Researcher: The target is a YcxB-like protein domain-containing protein from Tenacibaculum.

Target sequence: MEASLKSKKYCIISSERNSYQLDLGHKTIELTFCQLLVLRKKIKYYTSFDKLEKLLNGDNYVLIFLADKSHLLYLDIPHLIELKDLIESIFI

Starting nanobody, numbered sequentially like the target: QVQLQESGGGLVQAGGSLRLSCAASGNLDNVDAMGWYRQAPGKEREFVAGITESGGIVYADSVKGRFTISRDNAKNTVYLQMNSLKPEDTAVYYCAVFKVSLDDDSDEYTYWGQGTQVTVSS

Folding the sequences together gives this model.
């Protein structure tokens, strides 16, 4: 019997000393505030209308380097949108 | 480049309040955020609060509910209202401006002010 699998929602937890732990399920990335701004800007870039249109008509994923290239994120379109929503929720 | 001038620091009793200001000048195109950091003697500089170009706000956990960041876009000035001050808030407070380039190796560009001393006595 095949169990129905739901992907774990991405979440982010702030910690002392301005560290943010981004939990992607399969890994956790620690970001400073500055590195969180980099992620925010890259996500906004790839989720603009023109870029989303190209993704839907092409490879259907993006690659994002973070934390001075110490991490590489592979994001298909659903996970890209999930991360966009998460990031927007942090900056009230 | 970007020049930052902080003001409003001083000596205050525990439980008191101070309001810091930071005026930004120079090349302010494509600023992604402005914010405040602080550094106590013998400690590393730590994030206090930030405000993005779209008005999104983030606080360090240690200051939530006591400090308020705000921005006057017309004056390119960011403020930090500090209430219920504690001796642990004693530090040099630095204003920062962040510019992020998408074409860089994920580095950001941070411009710092000279700092303003906040001393909270018990």
């Amino acid at each position: 019997m095949e169990a129905s699998l739901k992907s774990k929602k991405y979440c982010i937890i702030s910690s002392e000393r301005n560290s943010y732990q981004l939990d992607l399920g399969h890994k956790t990335i620690e970001l400073t505030f500055c590195q969180l701004l980099v992620l925010r800007k890259k996500i906004k870039y790839y989720t603009s209308f023109d870029k989303l249109e190209k993704l839907l008509n092409g490879d259907n994923y993006v690659l994002i380097f973070l934390a001075d290239k110490s991490h590489l994120l592979y994001l298909d379109i659903p996970h890209l949108i999930e991360l966009k929503d998460l990031i927007e929720s942090i900056f009230i | 480049q970007v020049q930052l001038q902080e003001s409003g620091g001083g000596l205050v009793q525990a439980g008191g309040s101070l309001r810091l200001s930071c005026a930004a000048s120079g090349n302010l195109d494509n600023v992604d955020a402005m914010g405040w950091y602080r550094q106590a003697p013998g400690k590393e500089r730590e994030f206090v609060a930030g405000i993005t170009e779209s008005g999104g706000i983030v606080y360090a956990d240690s200051v939530k509910g006591r400090f308020t960041i705000s921005r006057d876009n017309a004056k390119n000035t960011v403020y930090l209202q500090m209430n219920s001050l504690k001796p642990e808030d004693t530090a040099v407070y630095y204003c920062a401006v962040f510019k992020v380039s998408l074409d860089d190796d994920s580095d950001e560009y941070t411009y710092w002010g000279q700092g303003t001393q906040v001393t909270v006595s018990s």

Modeller: Every structure and effect here comes from computed predictions, not from measurement.

Researcher: What happens with T52A in the binder's CDR2 and F98A in CDR3?

Modeller: Computed binding goes down sharply. In the starting design, Thr52 rests against target Arg40 and Phe91, and Phe98 covers target Phe33, Cys34 and Leu37. The alanine version cannot be placed reliably. Lost packing is a plausible cause, though either edit could be responsible.

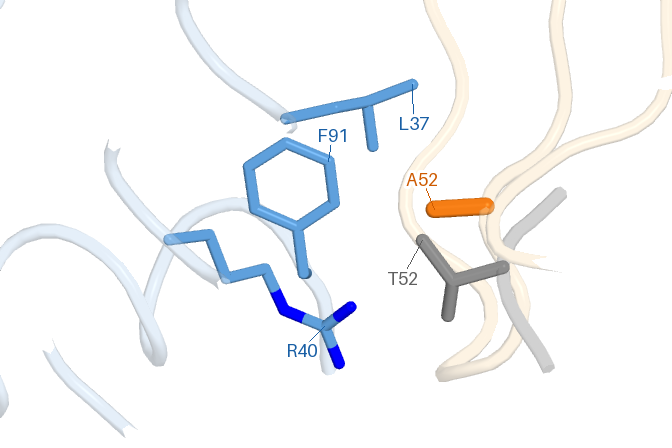
T52A near target Leu37, Arg40 and Phe91, with the old side chain gray, the new one orange and target residues blue. In every panel, a dashed line is a polar contact in that particular model; only those that persist from model to model count as bonds in the text.

Researcher: How about L102P and S106G, both in CDR3?

Modeller: The pair ranks worse. Leu102 lies across target Lys41, Lys42 and Tyr45, whereas proline only grazes Lys41. Glycine gives up Ser106's hydrogen bond to Lys42, merely brushing it and target Val38. The loop probably needs more reach along this helix.

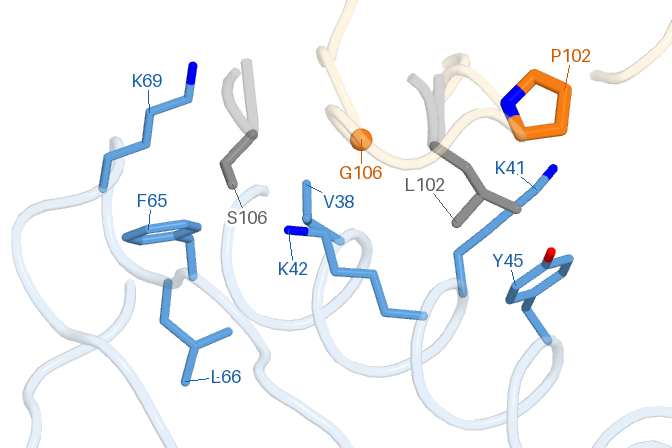
L102P and S106G with target Val38, Lys41, Lys42 and Tyr45.

Researcher: And S106L with D107R, in the same loop?

Modeller: That is a predicted loss. Leucine leans on target Lys42 but has no hydroxyl to keep the hydrogen bond. Neither Asp107 nor its arginine replacement holds a lasting contact, so contacts say little about the charge reversal.

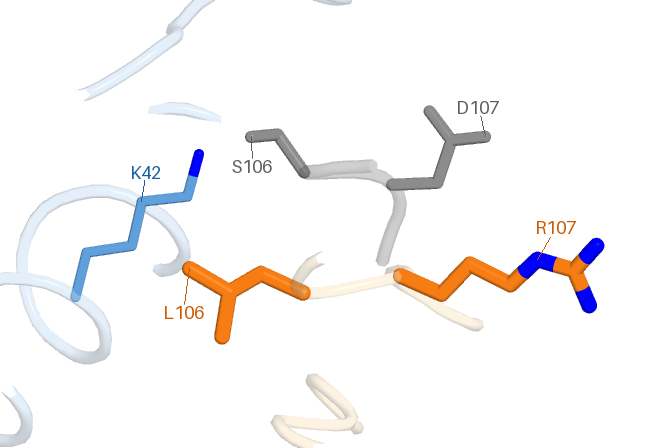
S106L and D107R near target Lys42, with the old binder overlaid on the new pose.

Researcher: What do F98L, V100L and D105P do to CDR3?

Modeller: The modelled interaction gets weaker. Leu98 keeps only Cys34 of the target's hydrophobic patch. Leu100 retains the backbone hydrogen bond to target Lys41, but its packing shifts from Val38 and Lys41 to Leu37 and Val38. Pro105 drops Asp105's contact with target Lys69. Binder Ala33, Val58 and Glu108 also lose contacts, suggesting a looser fit overall.

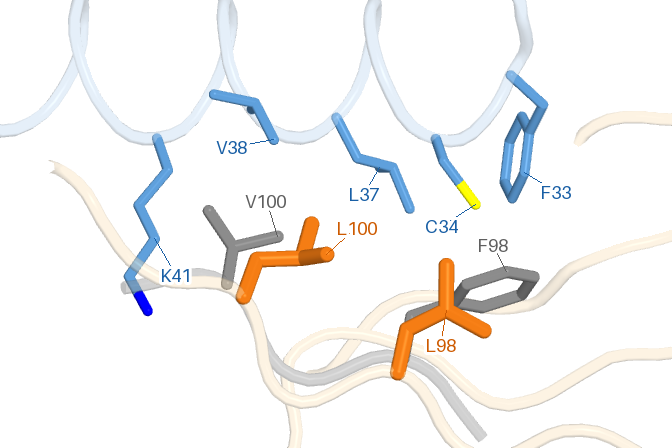
V100L and F98L with target Phe33, Cys34, Leu37, Val38 and Lys41.

Researcher: What about D32L in CDR1, together with S106I?

Modeller: A large predicted loss, with no trustworthy pose. The incumbent's Asp32 forms a salt bridge with target Lys41, and Ser106 hydrogen-bonds to Lys42. Hydrocarbon side chains can do neither, which may explain it.

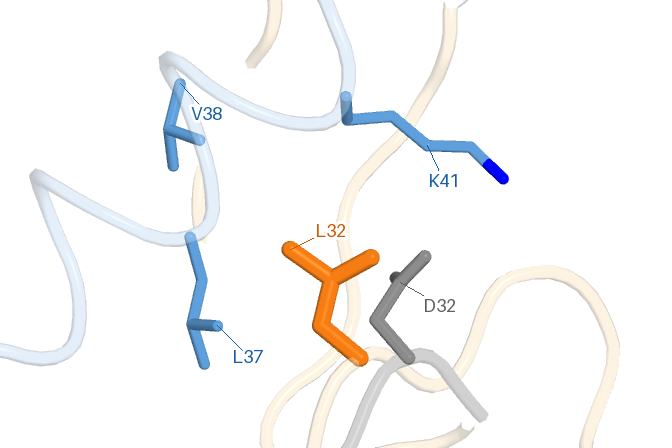
D32L near target Leu37, Val38 and Lys41.

Researcher: Suppose the edits are A33V in CDR1 and F98G.

Modeller: The design ranks far worse, and its placement is uncertain. Binder Ala33 normally touches target Leu37, as does Phe98. Glycine removes the ring that covers this patch, and valine may crowd its own site, but the effects are not separated.

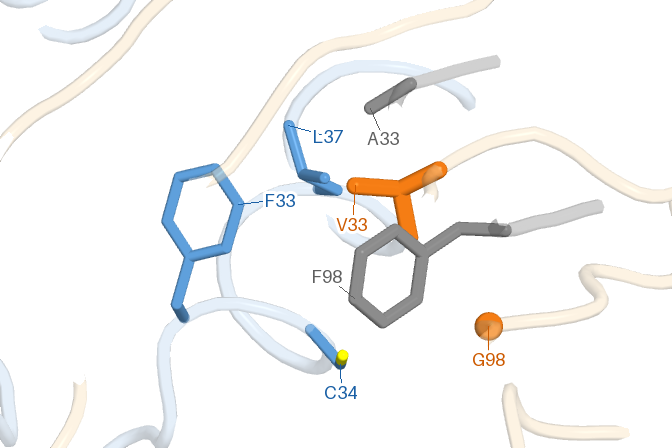
A33V and F98G with target Phe33, Cys34 and Leu37.

Researcher: How does D32Y fare alongside E108W in CDR3?

Modeller: Computed binding falls steeply. Tyrosine removes the charge that pairs with target Lys41, and tryptophan puts a bulky ring system where Glu108 meets target Cys34. Without a dependable pose, the new contacts are unknown.

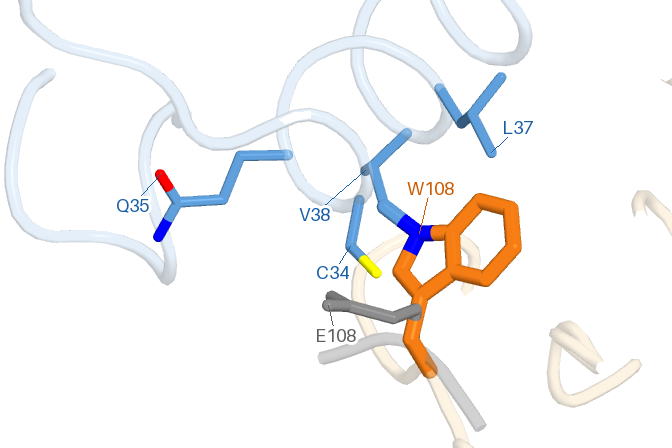
E108W near target Cys34, Gln35, Leu37 and Val38.

Researcher: And T52H with S106Y?

Modeller: The modelled interaction gets much weaker, again without a credible pose. Histidine may suit Thr52's space beside target Arg40 and Phe91 poorly, while tyrosine may be unable to reproduce serine's short hydrogen bond to target Lys42.

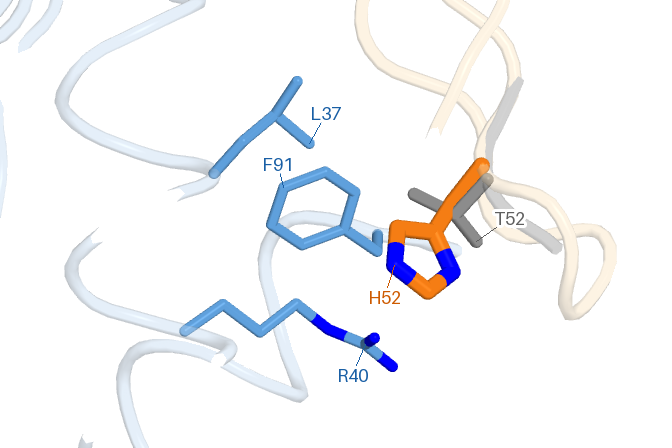
T52H near target Leu37, Arg40 and Phe91.

Researcher: The next round has D32S, plus G56N and V58F in CDR2.

Modeller: It ranks worse. Ser32 loses the salt bridge to target Lys41. Where Gly56 made little contact, Asn56 meets target Phe91 and hydrogen-bonds to its backbone. Phe58 keeps valine's contacts with target Phe33, Ile90 and Phe91, but not Tyr20. Binder Thr52 leaves target Arg40, Glu53 loses its bridge to target Lys44, and Glu108 nears the like-charged target Asp68. These electrostatic costs may outweigh the new bond.

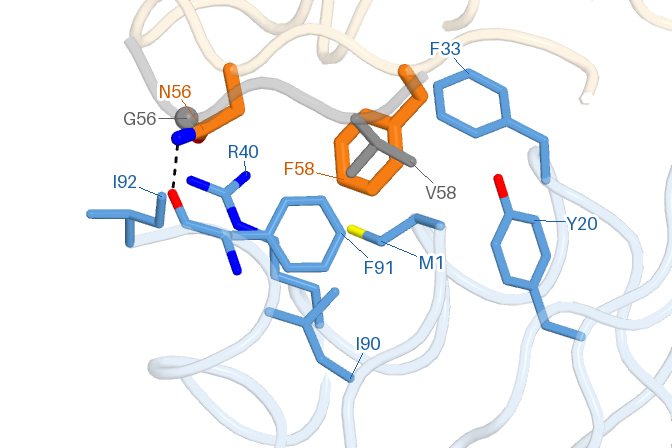
V58F and G56N with target Tyr20, Phe33, Ile90 and Phe91.

Researcher: What comes of Y59V in CDR2 and D105F?

Modeller: Computed binding is essentially unchanged, so the incumbent stays. Valine loses Tyr59's faint contact with target Tyr20. Phe105 keeps the contact with target Lys69 and adds Phe65. Either both changes matter little or they cancel.

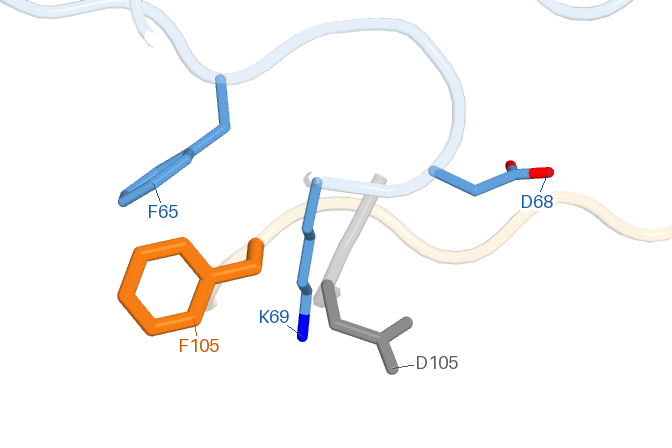
D105F with target Phe65, Asp68 and Lys69.

Researcher: And E53T with G56Y, both in CDR2?

Modeller: The predicted loss is large, and no reliable pose emerges. Glu53 bridges target Arg40 and Lys44, which neutral threonine cannot do. Tyrosine also adds bulk where Gly56 skims target Phe91 and Ile92. Either could unsettle the loop.

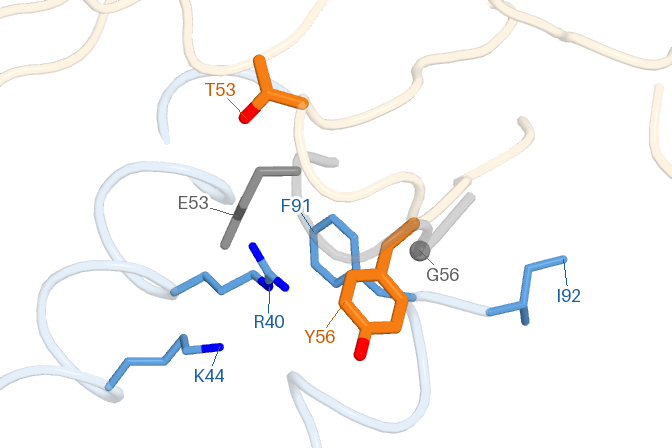
G56Y and E53T with target Arg40, Lys44, Phe91 and Ile92.

Researcher: What is the effect of F98Y and L102W?

Modeller: Computed binding goes down. Tyr98 holds target Phe33 and Leu37 but loses Cys34, which now meets binder Asp107 instead of Glu108. Trp102 keeps target Lys42 and Tyr45 and trades Lys41 for Tyr46. The larger rings seem to shift the packing without improving it.

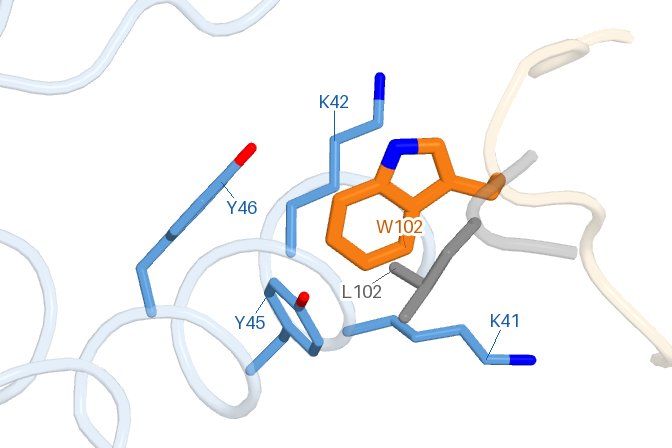
L102W with target Lys41, Lys42, Tyr45 and Tyr46.

Researcher: How do T52E and S106F compare?

Modeller: They rank below the incumbent. Glu52 forms a salt bridge with target Arg40, but binder Glu53 loses its own, so the pairing just moves. Phe106 exchanges serine's hydrogen bond for packing against target Lys41, Lys42 and Tyr45. Binder Phe98 slips from target Phe33 toward Val38, and Ala33 leaves target Leu37, which may cancel any benefit.

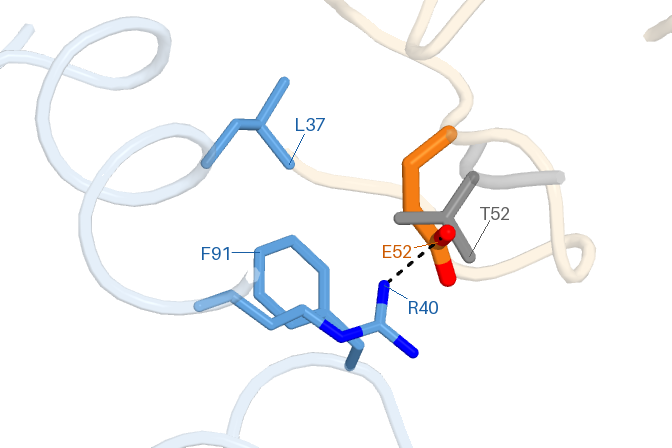
T52E with target Leu37, Arg40 and Phe91.

Researcher: What about S54K and G56E in CDR2?

Modeller: The modelled interaction weakens. Lys54 gives up serine's hydrogen bond to target Arg40 and sits near the similarly positive Lys44. Glu56 bridges Arg40 and touches Phe91, but approaches target Glu88. Repulsion probably contributes. Binder Glu46 gains target Asn18, while Asp32, Ala33 and Thr52 each lose some packing.

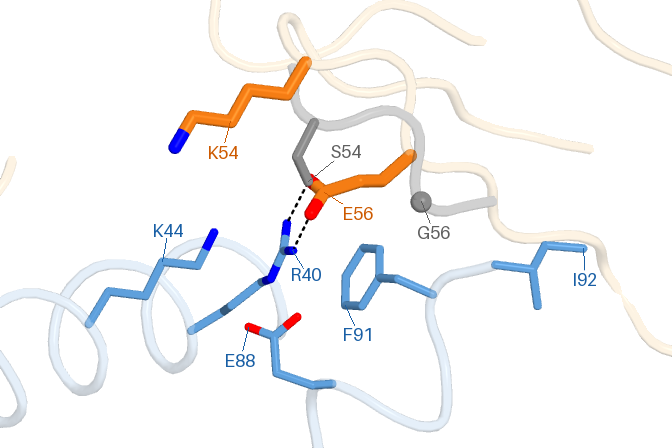
G56E and S54K with target Arg40, Lys44, Glu88 and Phe91.

Researcher: And D103F with E108Y in CDR3?

Modeller: A predicted gain, and this becomes the incumbent. Asp103 had no stable partner, whereas Phe103 lies against target Tyr45 and Tyr46. Tyr108 keeps target Cys34 and adds Val38, which binder Asp107 now touches too. The rings likely cover these largely nonpolar surfaces better than acids do, though the credit cannot be divided.

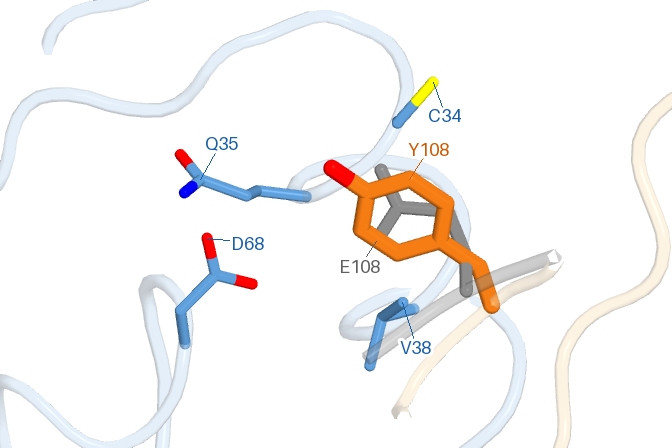
E108Y with target Cys34, Gln35, Val38 and Asp68.

Researcher: On that design, what do T52I, V58A and F98I do?

Modeller: Computed binding goes up, and all three edits are carried forward. Ile52 keeps target Arg40 and Phe91. Ile98 keeps target Phe33, Cys34 and Leu37, unlike leucine or tyrosine earlier. Ala58 retains target Phe91 but releases Tyr20 and Ile90. Binder Ala33 moves from target Leu37 to Phe33, and Ser54 loses its hydrogen bond to Arg40. The branched side chains may fit more snugly, but the contacts alone don't explain the gain.

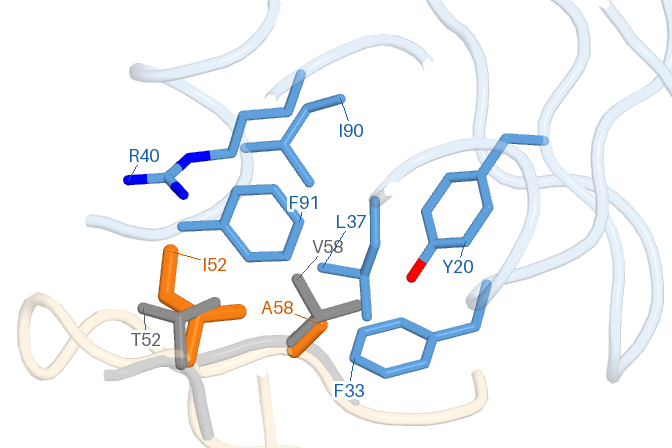
T52I and V58A with target Tyr20, Arg40, Ile90 and Phe91.

Researcher: What about D104E and D107E in CDR3?

Modeller: The design ranks about level, and the incumbent stays. Position 104 has no lasting contact either way. Glu107 still touches target Val38 and adds a salt bridge to Lys42, yet remains near the negative Asp68. The new bridge brings no evident benefit.

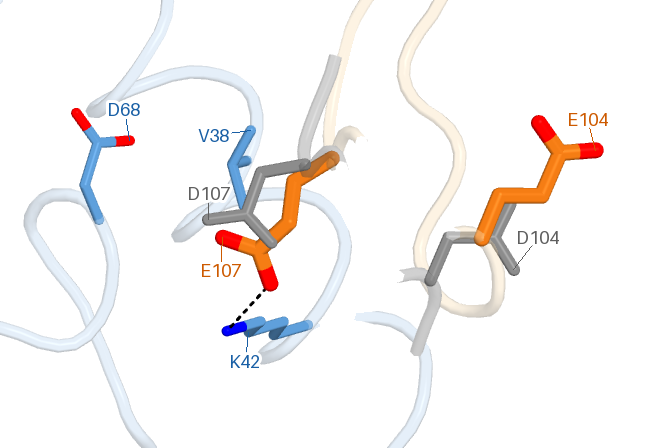
D107E and D104E with target Val38, Lys42 and Asp68.

Researcher: Which design is best overall?

Modeller: The one carrying T52I, V58A, F98I, D103F and E108Y. It ranks far better than the start, with moderate confidence in its predicted interface.

Final sequence: QVQLQESGGGLVQAGGSLRLSCAASGNLDNVDAMGWYRQAPGKEREFVAGIIESGGIAYADSVKGRFTISRDNAKNTVYLQMNSLKPEDTAVYYCAVIKVSLFDDSDYYTYWGQGTQVTVSS

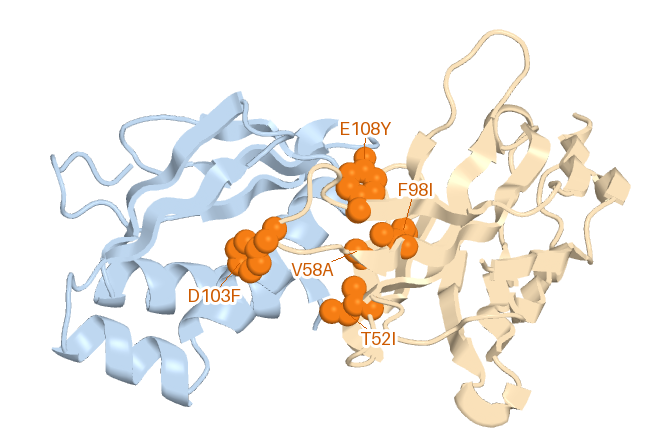
The final complex, with the target pale blue, the binder pale orange and side chains that differ from the start as orange spheres.

Researcher: What does this target want from a binder?

Modeller: The predictions favor nonpolar cover along the target's helical face, flanked by acids. Binder Ile98 covers target Phe33, Cys34 and Leu37, while Ile52 and Ala58 meet target Phe91. Binder Val100, Leu102, Phe103 and Tyr108 line the target from Cys34 to Tyr45, with Val100's backbone bonding to Lys41. Binder Asp32 pairs with target Lys41, and Glu53 with Arg40 and Lys44. From the framework, Phe47 meets target Asn18 and Phe33, and Asp61 hydrogen-bonds to target Ser14.

They disfavor designs that neutralize binder position 32 or 53, shrink 98 to alanine or glycine, replace Leu102 with proline or tryptophan, or put lysine near target Lys44. Every replacement of binder Ser106 also comes with a predicted loss, although its hydrogen bond is not among the final contacts. Because the edits all come in combination, these preferences remain inferences.